Substitutions in a minibinder against a sigma-70 subunit

The target is RNA polymerase subunit sigma-70 from Bacteroidota, possibly a single domain of it.

Target sequence: MPNNKKSTCDERAFDEFFKSHSKLLRNYVYYKFGDLQQAEDIVQDAFIKLWHNCSKVPLDKAKSYVYTIATNLGISDTRHQKVRFKYKDYITQRKSDVNNESPEFIALEKEYMETLKNAIAELPERQREVFLLSRIDKKTYREIAELSNVSVKAIEKLMHKALVTLRKKIGNI

Starting binder, a 75-residue minibinder: MELKVRSYRLPYIDDNGEEYILRVKIAQKEDGGEKKYLYFFTDKDGDILYAKREEAEKILEKAKKQKALKELKKQ

In silico complex, binder last:
Amino acid sequence: MPNNKKSTCDERAFDEFFKSHSKLLRNYVYYKFGDLQQAEDIVQDAFIKLWHNCSKVPLDKAKSYVYTIATNLGISDTRHQKVRFKYKDYITQRKSDVNNESPEFIALEKEYMETLKNAIAELPERQREVFLLSRIDKKTYREIAELSNVSVKAIEKLMHKALVTLRKKIGNI
Amino acid sequence: MELKVRSYRLPYIDDNGEEYILRVKIAQKEDGGEKKYLYFFTDKDGDILYAKREEAEKILEKAKKQKALKELKKQ
């Protein structure tokens, strides 16, 4: 009987899943825990765990699986390291694809990004998570609710609280 | 099923002649008596570049050759 459910045990499925999610997950982990090399290691470890346990994780659950693993790994490191958020490194590397810009624009962008980094870092973890999944990972509230194993209403409330806080600190977002 | 993970930091010179430290992580497992591998490379920009074995082995051989050439020049 053919397998009607794809899993990441299939090499093509794993490769496509990695390509679709690895950079987004790295950005997410970096936003939560503030160290780029740590985020890179955590993402790799999360995908290694998915690869190792692929027969136990259906493809449609792989996203929540790697996000959960990565979050747990970051929480463990944060408890032992008292990690300070280092959002600057991420922005510098992302800007490597950008055209040359005026010094005035670069300075203004840096100041705005520092304010944004601080505001995001100060959010309660669940509010920060919902905000990043929605605005950076472009997930619908339903998708976030499924990933977080809570109601859509709970996601809406968390997002509202996050936006109120961020608007107070950095204006329209 | 046993999982082994190893990490390496390798001096590396890319095709443009730029020298940097290539970060490598290799996972290995056994499945039905067959060894299976997963490769990750992190470049100078922090991008996680690759998981395919054939390409991974080419990169590792290039790094090994570069190291061997350095050792010969010291002699």
């Amino acid at each position: 009987m053919p397998n009607n459910k794809k899993s990441t045990c299939d090499e093509r499925a794993f490769d496509e899943f990695f390509k679709s999610h690895s950079k987004l997950l790295r950005n997410y982990v970096y936003y939560k825990f503030g160290d780029l090399q740590q985020a890179e290691d955590i993402v790799q470890d999360a995908f290694i765990k998915l690869w190792h346990n692929c027969s136990k994780v259906p493809l449609d659950k792989a996203k929540s699986y790697v996000y959960t693993i990565a979050t747990n790994l970051g929480i463990s490191d944060t408890r032992h390291q008292k990690v300070r958020f280092k959002y600057k490194d991420y922005i510098t590397q992302r800007k490597s694809d950008v055209n040359n810009e005026s010094p005035e624009f670069i300075a203004l962008e840096k100041e705005y990004m520092e304010t944004l980094k601080n505001a995001i870092a100060e959010l309660p973890e669940r509010q920060r998570e919902v905000f990043l999944l929605s605005r950076i990972d472009k997930k619908t509230y339903r998708e976030i609710a499924e990933l977080s194993n809570v109601s859509v209403k709970a996601i809406e409330k968390l997002m509202h609280k996050a936006l109120v806080t961020l608007r107070k600190k950095i204006g329209n977002i | 099923m046993e999982l082994k993970v190893r990490s390496y930091r390798l001096p590396y010179i890319d095709d443009n002649g730029e020298e940097y430290i290539l970060r490598v992580k290799i996972a290995q497992k056994e499945d039905g008596g067959e060894k299976k591998y997963l490769y990750f490379f992190t470049d100078k920009d922090g991008d996680i570049l690759y998981a395919k074995r054939e390409e991974a082995e080419k990169i590792l051989e290039k790094a090994k050759k570069q190291k061997a050439l350095k050792e010969l020049k010291k002699q």

All structures and effects on binding described here are computed predictions, not measurements.

The first mutant changes the binder's Lys29 to Val, Leu38 to Val, Asp45 to Ser and Gly46 to Leu. Lys29 lies against the target's Trp51 and His52 and hydrogen bonds to the Trp51 backbone, while Leu38 touches target Phe14, Ile48 and Trp51. Asp45 has no steady partner, and the Gly46 backbone hydrogen bonds to target Arg26. The set is predicted to impair binding. Leu46 adds contact with target Leu36 and Gln37, but Val29 loses the hydrogen bond and Val38 reaches only Trp51, so shortening these side chains may cost more than the leucine returns.

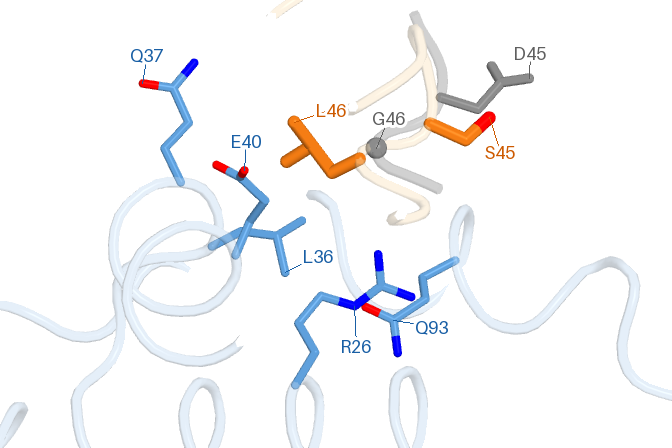
Gly46 to Leu and Asp45 to Ser, with old side chains in gray, new ones in orange, and target residues including Arg26, Leu36 and Gln37 in blue. In every panel, a dashed line is a polar contact in that particular model; some don't hold up in repeat predictions, and the text doesn't count them.

Back on the starting design, the next mutant changes Ile48 to Val in the binder's fourth strand, where the isoleucine rests on target Phe18, Val43 and Gln44. Predicted affinity decreases. Valine keeps those neighbors and also touches Glu40, so the contacts offer no clear explanation; with one carbon fewer, it may fill the space less snugly.

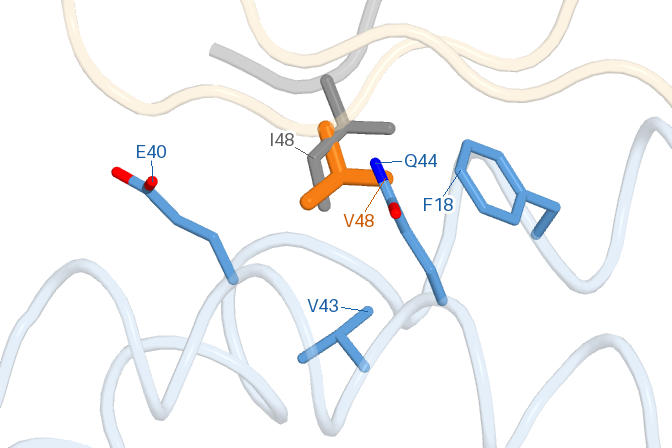
Ile48 to Val, with target Phe18, Glu40, Val43 and Gln44.

Lys73 to Leu alters a position in the binder's helix that has no steady contact with the target. The result is a predicted loss. The pose shifts, putting Leu73 on target Leu132 and Ile136, while binder Glu19 pairs with target Lys138 and binder Lys62 and Lys64 meet target Ile173 and Tyr112. An exposed leucine may draw the binder toward a competing, less favorable arrangement.

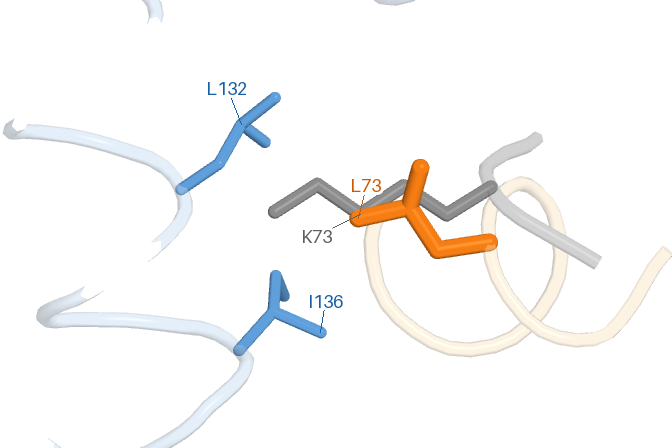
Lys73 to Leu, with the old binder laid onto the new pose beside target Leu132 and Ile136.

The following mutant combines Met1 to Glu, Leu3 to Phe, Ala27 to Asn and Lys29 to Arg. In the binder, Met1 contacts target His52, Leu3 and Ala27 both sit on target Ile48 and Trp51, and Leu3 also reaches His52, as does the Trp51-bound Lys29. Together they are predicted to diminish binding sharply. Glu1 loses the backbone hydrogen bond to His52, Phe3 leaves Trp51, Arg29 leaves His52, and binder Val5 and Lys25 come off target Ile48. Asn27 puts a polar amide against nonpolar side chains. The whole patch seems to loosen, though no single substitution can be blamed.

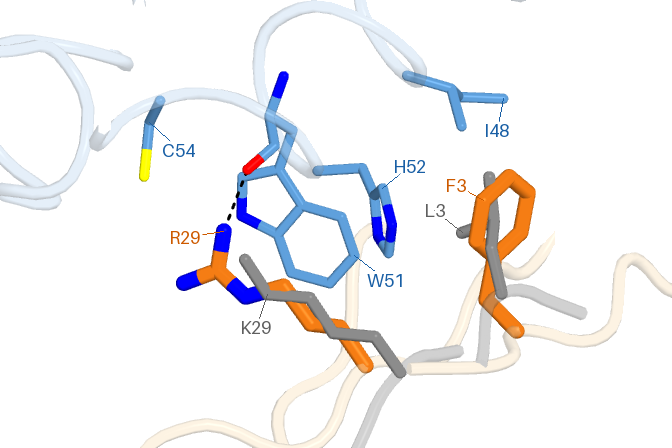
Lys29 to Arg and Leu3 to Phe, with target Ile48, Trp51, His52 and Cys54.

Next come Glu2 to Leu, Val5 to Met, Arg23 to Gln and Lys25 to His. Binder Glu2 grazes target His52, and Val5 touches target Ile48. In the second strand, Arg23 lies on target Gln37 and forms a salt bridge with Glu40, while Lys25 pairs with target Asp41 and Asp45 and leans on Ile48. Predicted affinity decreases steeply, and there is no reliable pose from which to read contacts. Removing positive charge opposite an acidic stretch of helix is a plausible cause.

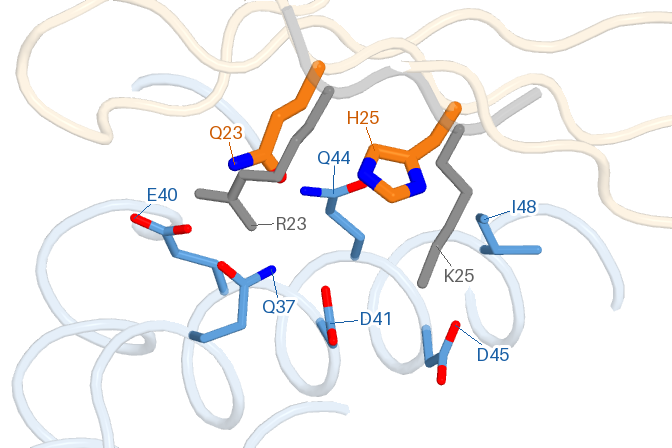
Lys25 to His and Arg23 to Gln, with target residues including Glu40, Asp41 and Asp45.

Arg23 to Met on its own replaces the binder's partner for target Gln37 and Glu40. This is predicted to impair binding. Methionine only brushes Glu40 and Asp41, and the salt bridge is gone. Since it is also long and flexible, the missing charged group is the likely difference.

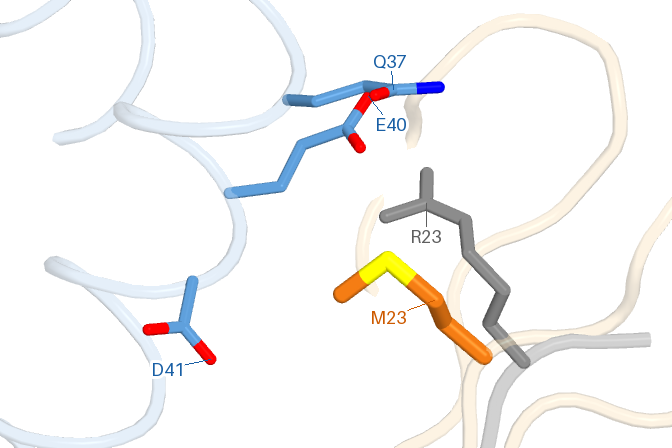
Arg23 to Met, with target Gln37, Glu40 and Asp41.

Another mutant joins Arg23 to Ala with Lys29 to Arg, Phe40 to Trp and Asp45 to Glu. Binder Phe40, in the third strand, sits on target Phe18, Gln44 and Ile48; Arg23 and Lys29 hold the Glu40 and Trp51 regions, and Asp45 has no steady partner. A predicted loss follows. Trp40 extends to target Phe14 and Phe47, but Ala23 loses its contacts, Arg29 gives up His52, and binder Leu38 comes off target Ile48. Any benefit of the larger ring could be masked by the lost salt bridge.

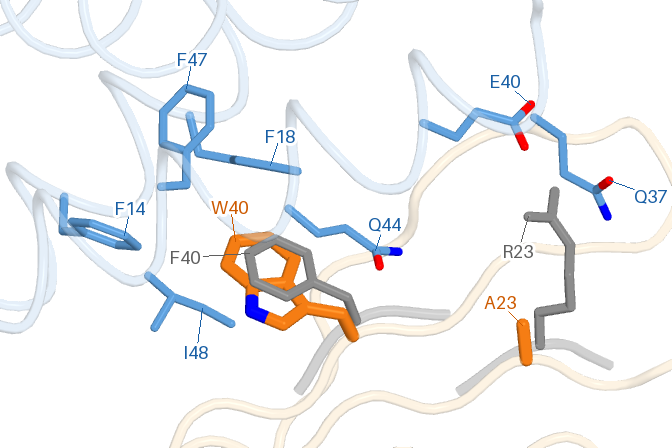
Phe40 to Trp and Arg23 to Ala, with target residues including Phe14, Phe18, Glu40 and Phe47.

Tyr50 to Lys changes a residue in the binder's fourth strand that makes no steady target contact. It is predicted to boost binding, and this mutant becomes the running best. Lys50 lies along target Phe14, Asp15 and Phe18 and forms a salt bridge with Asp15, although binder Asp47 loses its bridge to target Lys23. A flexible aliphatic chain probably settles against the phenylalanines more easily than the rigid tyrosine ring, and the charge may help too.

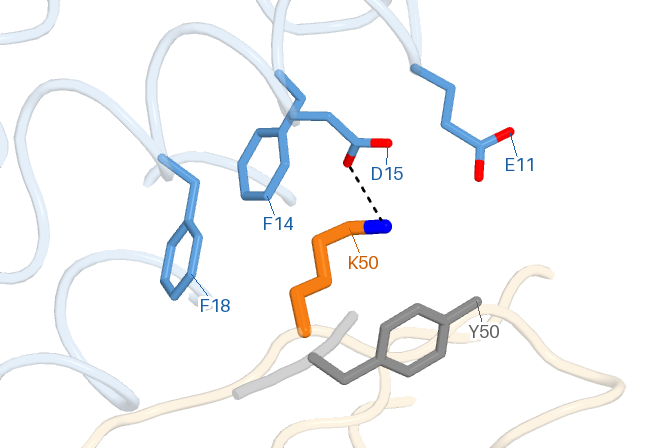
Tyr50 to Lys, with target Glu11, Phe14, Asp15 and Phe18.

On this background, a mutant introduces Thr42 to Ala, Ile48 to Val, Lys52 to Ser and Lys62 to Glu. Binder Thr42 hydrogen bonds to target Gln44, Ile48 sits among target Phe18, Glu40, Val43 and Gln44, Lys52 pairs with target Glu11 and Asp15, and Lys62 has no steady partner. The combination is predicted to diminish binding. Val48 keeps its neighbors, but Ala42 cannot make the side-chain hydrogen bond and Ser52 drops the salt bridges. Any of these three could contribute.

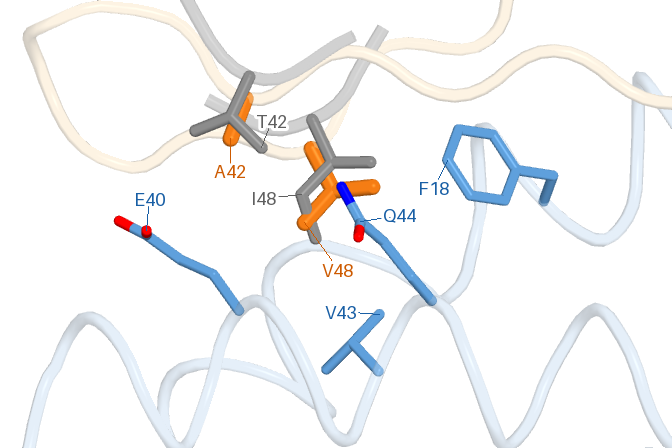
Ile48 to Val and Thr42 to Ala, with target Phe18, Glu40, Val43 and Gln44.

Ile48 to Val is then made alone in the running best, where the binder's isoleucine contacts target Phe18, Glu40, Val43 and Gln44. Predicted affinity decreases, as it does in the starting background. Valine touches the same residues, while binder Lys52 loses its bridge to target Glu11. The repeated result suggests that the site prefers the fuller side chain.

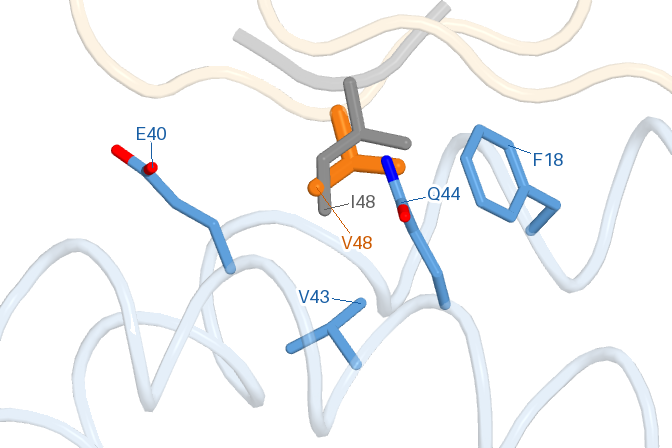
Ile48 to Val in the Lys50 background, with target Phe18, Glu40, Val43 and Gln44.

The next mutant has Tyr37 to Phe, Asp43 to Glu, Asp47 to Ser and Lys50 to Leu. Binder Tyr37 skims target Trp51, Asp43 has no steady contact, Asp47 now pairs with target Arg26, and Lys50 covers target Phe14, Phe18 and Asp15, bridging to the last. The set is predicted to improve binding, and all four substitutions pass into the running best. Leu50 keeps the packing without the salt bridge, Ser47 releases Arg26, and Phe37 and Glu43 add no contacts; binder Phe40 also loses a contact with target Phe47. Nonpolar cover of the phenylalanines may matter more than charge at position 50, but the leucine's share is not isolated.

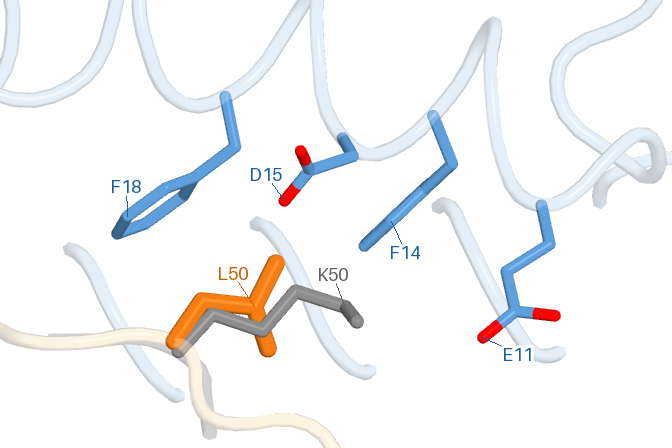
Lys50 to Leu, with target Glu11, Phe14, Asp15 and Phe18.

Glu2 to Asp, Lys25 to Phe, Lys29 to Met and Gly46 to Arg follow together. Binder Lys25 pairs with target Asp45 and touches Ile48, and Lys29 lies on target Trp51 and His52, bonding to the Trp51 backbone. Glu2 is only lightly in touch with target His52, and Gly46 with target Arg26 and Glu40. The predicted loss is large, with no dependable pose. Neither phenylalanine nor methionine can supply a lysine's polar interactions, and Arg46 may also be repelled by Arg26.

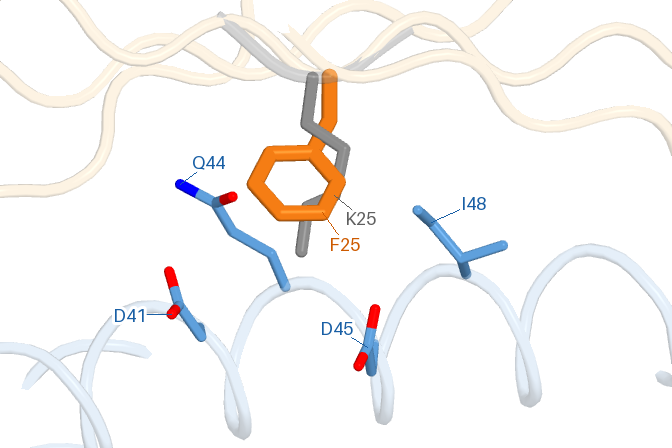
Lys25 to Phe, with target Asp41, Gln44, Asp45 and Ile48.

Lys44 to Phe changes a binder loop residue with no steady target partner. It is predicted to impair binding. Phe44 finds no partner either, and the only new contact is between binder Lys25 and target Gln44, so the contacts leave this result unexplained.

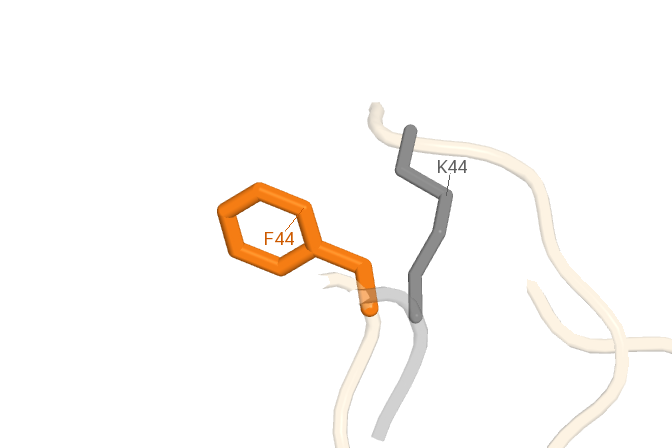
Lys44 to Phe, with no target residue near enough to be drawn.

A further mutant makes Glu2 to Ile, Val5 to Trp, Lys36 to Glu and Leu50 to Val. Binder Glu2 grazes target His52, Val5 rests on target Ile48, Lys36 on Trp51, and Leu50 on Phe14, Asp15 and Phe18. These substitutions are predicted to diminish binding greatly, and the binder cannot be placed with confidence. Tryptophan may crowd target Ile48 and valine may fall short of the phenylalanines, but the effects cannot be separated.

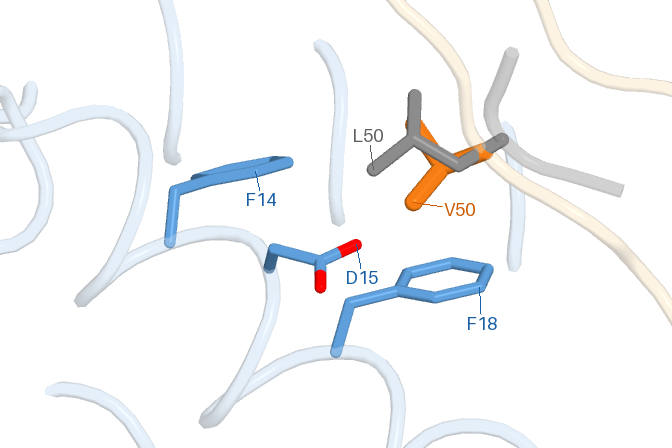
Leu50 to Val, with target Phe14, Asp15 and Phe18.

Thr42 to Asn replaces just the third-strand binder residue that hydrogen bonds to target Gln44. Predicted affinity decreases drastically, and no trustworthy pose emerges. Asparagine can hydrogen bond too, but it reaches farther and is less suited to a strand than the beta-branched threonine. The earlier mutant containing Ala42 still has a defined pose, so a poor fit of the amide seems a likelier cause than the lost bond alone.

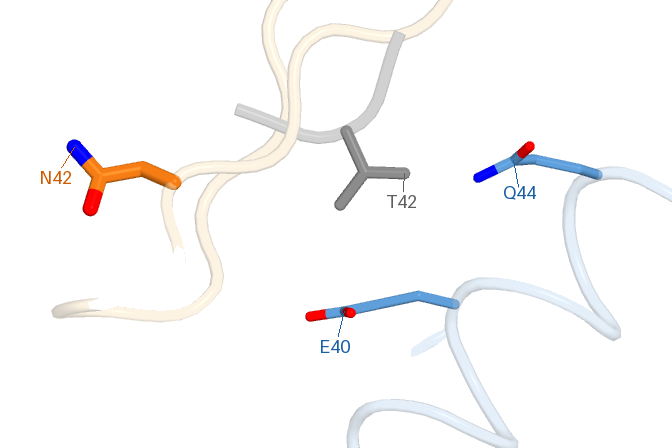
Thr42 to Asn, laid onto the earlier design's pose beside target Glu40 and Gln44.

Leu3 to Gln, Lys36 to Glu, Phe37 to Tyr and Ile48 to Ala make up another mutant. Binder Leu3 covers target Ile48, Trp51 and His52, Lys36 lies on Trp51, Phe37 skims it, and binder Ile48 fills the space by target Phe18, Glu40, Val43 and Gln44. The outcome is a large predicted loss. Gln3 retains only His52, and Ala48 abandons Phe18 and Val43, while Glu36 and Tyr37 keep their predecessors' contacts. New backbone hydrogen bonds, from Ala48 to target Glu40 and binder Gln28 to target His52, apparently cannot offset the missing nonpolar packing.

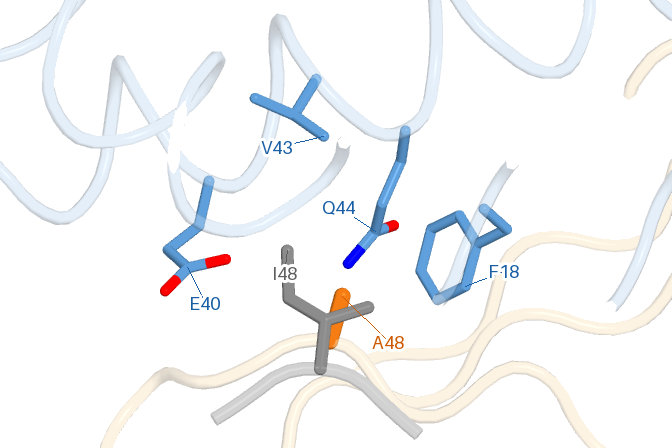
Ile48 to Ala, with target Phe18, Glu40, Val43 and Gln44.

The best design overall carries Tyr37 to Phe, Asp43 to Glu, Asp47 to Ser and Tyr50 to Leu, the last by way of lysine. It shows a large predicted gain over the start, with a confidently modelled interface.

Final binder: MELKVRSYRLPYIDDNGEEYILRVKIAQKEDGGEKKFLYFFTEKDGSILLAKREEAEKILEKAKKQKALKELKKQ

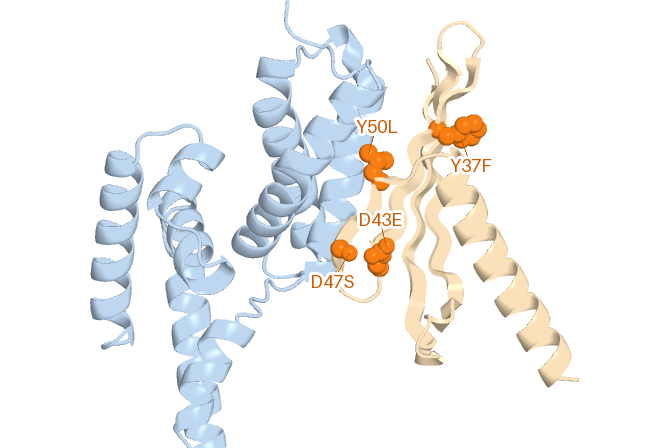
The whole final complex, with the target in pale blue, the binder in pale orange, and side chains that differ from the start as orange spheres.

For this target, the predictions favor a sheet that lays well-fitted nonpolar side chains across its helices. Binder Leu3, Val5, Ala27, Leu38 and Phe40 cover the surface around target Ile48 and Trp51, with Lys29 and Lys36 alongside the tryptophan, although these positions were changed only in groups. Near target Phe14 and Phe18, binder position 48 does better with isoleucine than valine, and position 50 suits a side chain with aliphatic reach, such as lysine or, in the best combination, leucine.

The target's acidic Glu40, Asp41 and Asp45 appear to want positive partners, most clearly binder Arg23 and probably Lys25, and target Gln44 is well matched by binder Thr42. The predictions argue against neutralizing those basic residues, shrinking the packed side chains or making them polar, putting asparagine at position 42, and placing hydrophobic residues at binder positions 44 and 73, which have no steady target contact to begin with.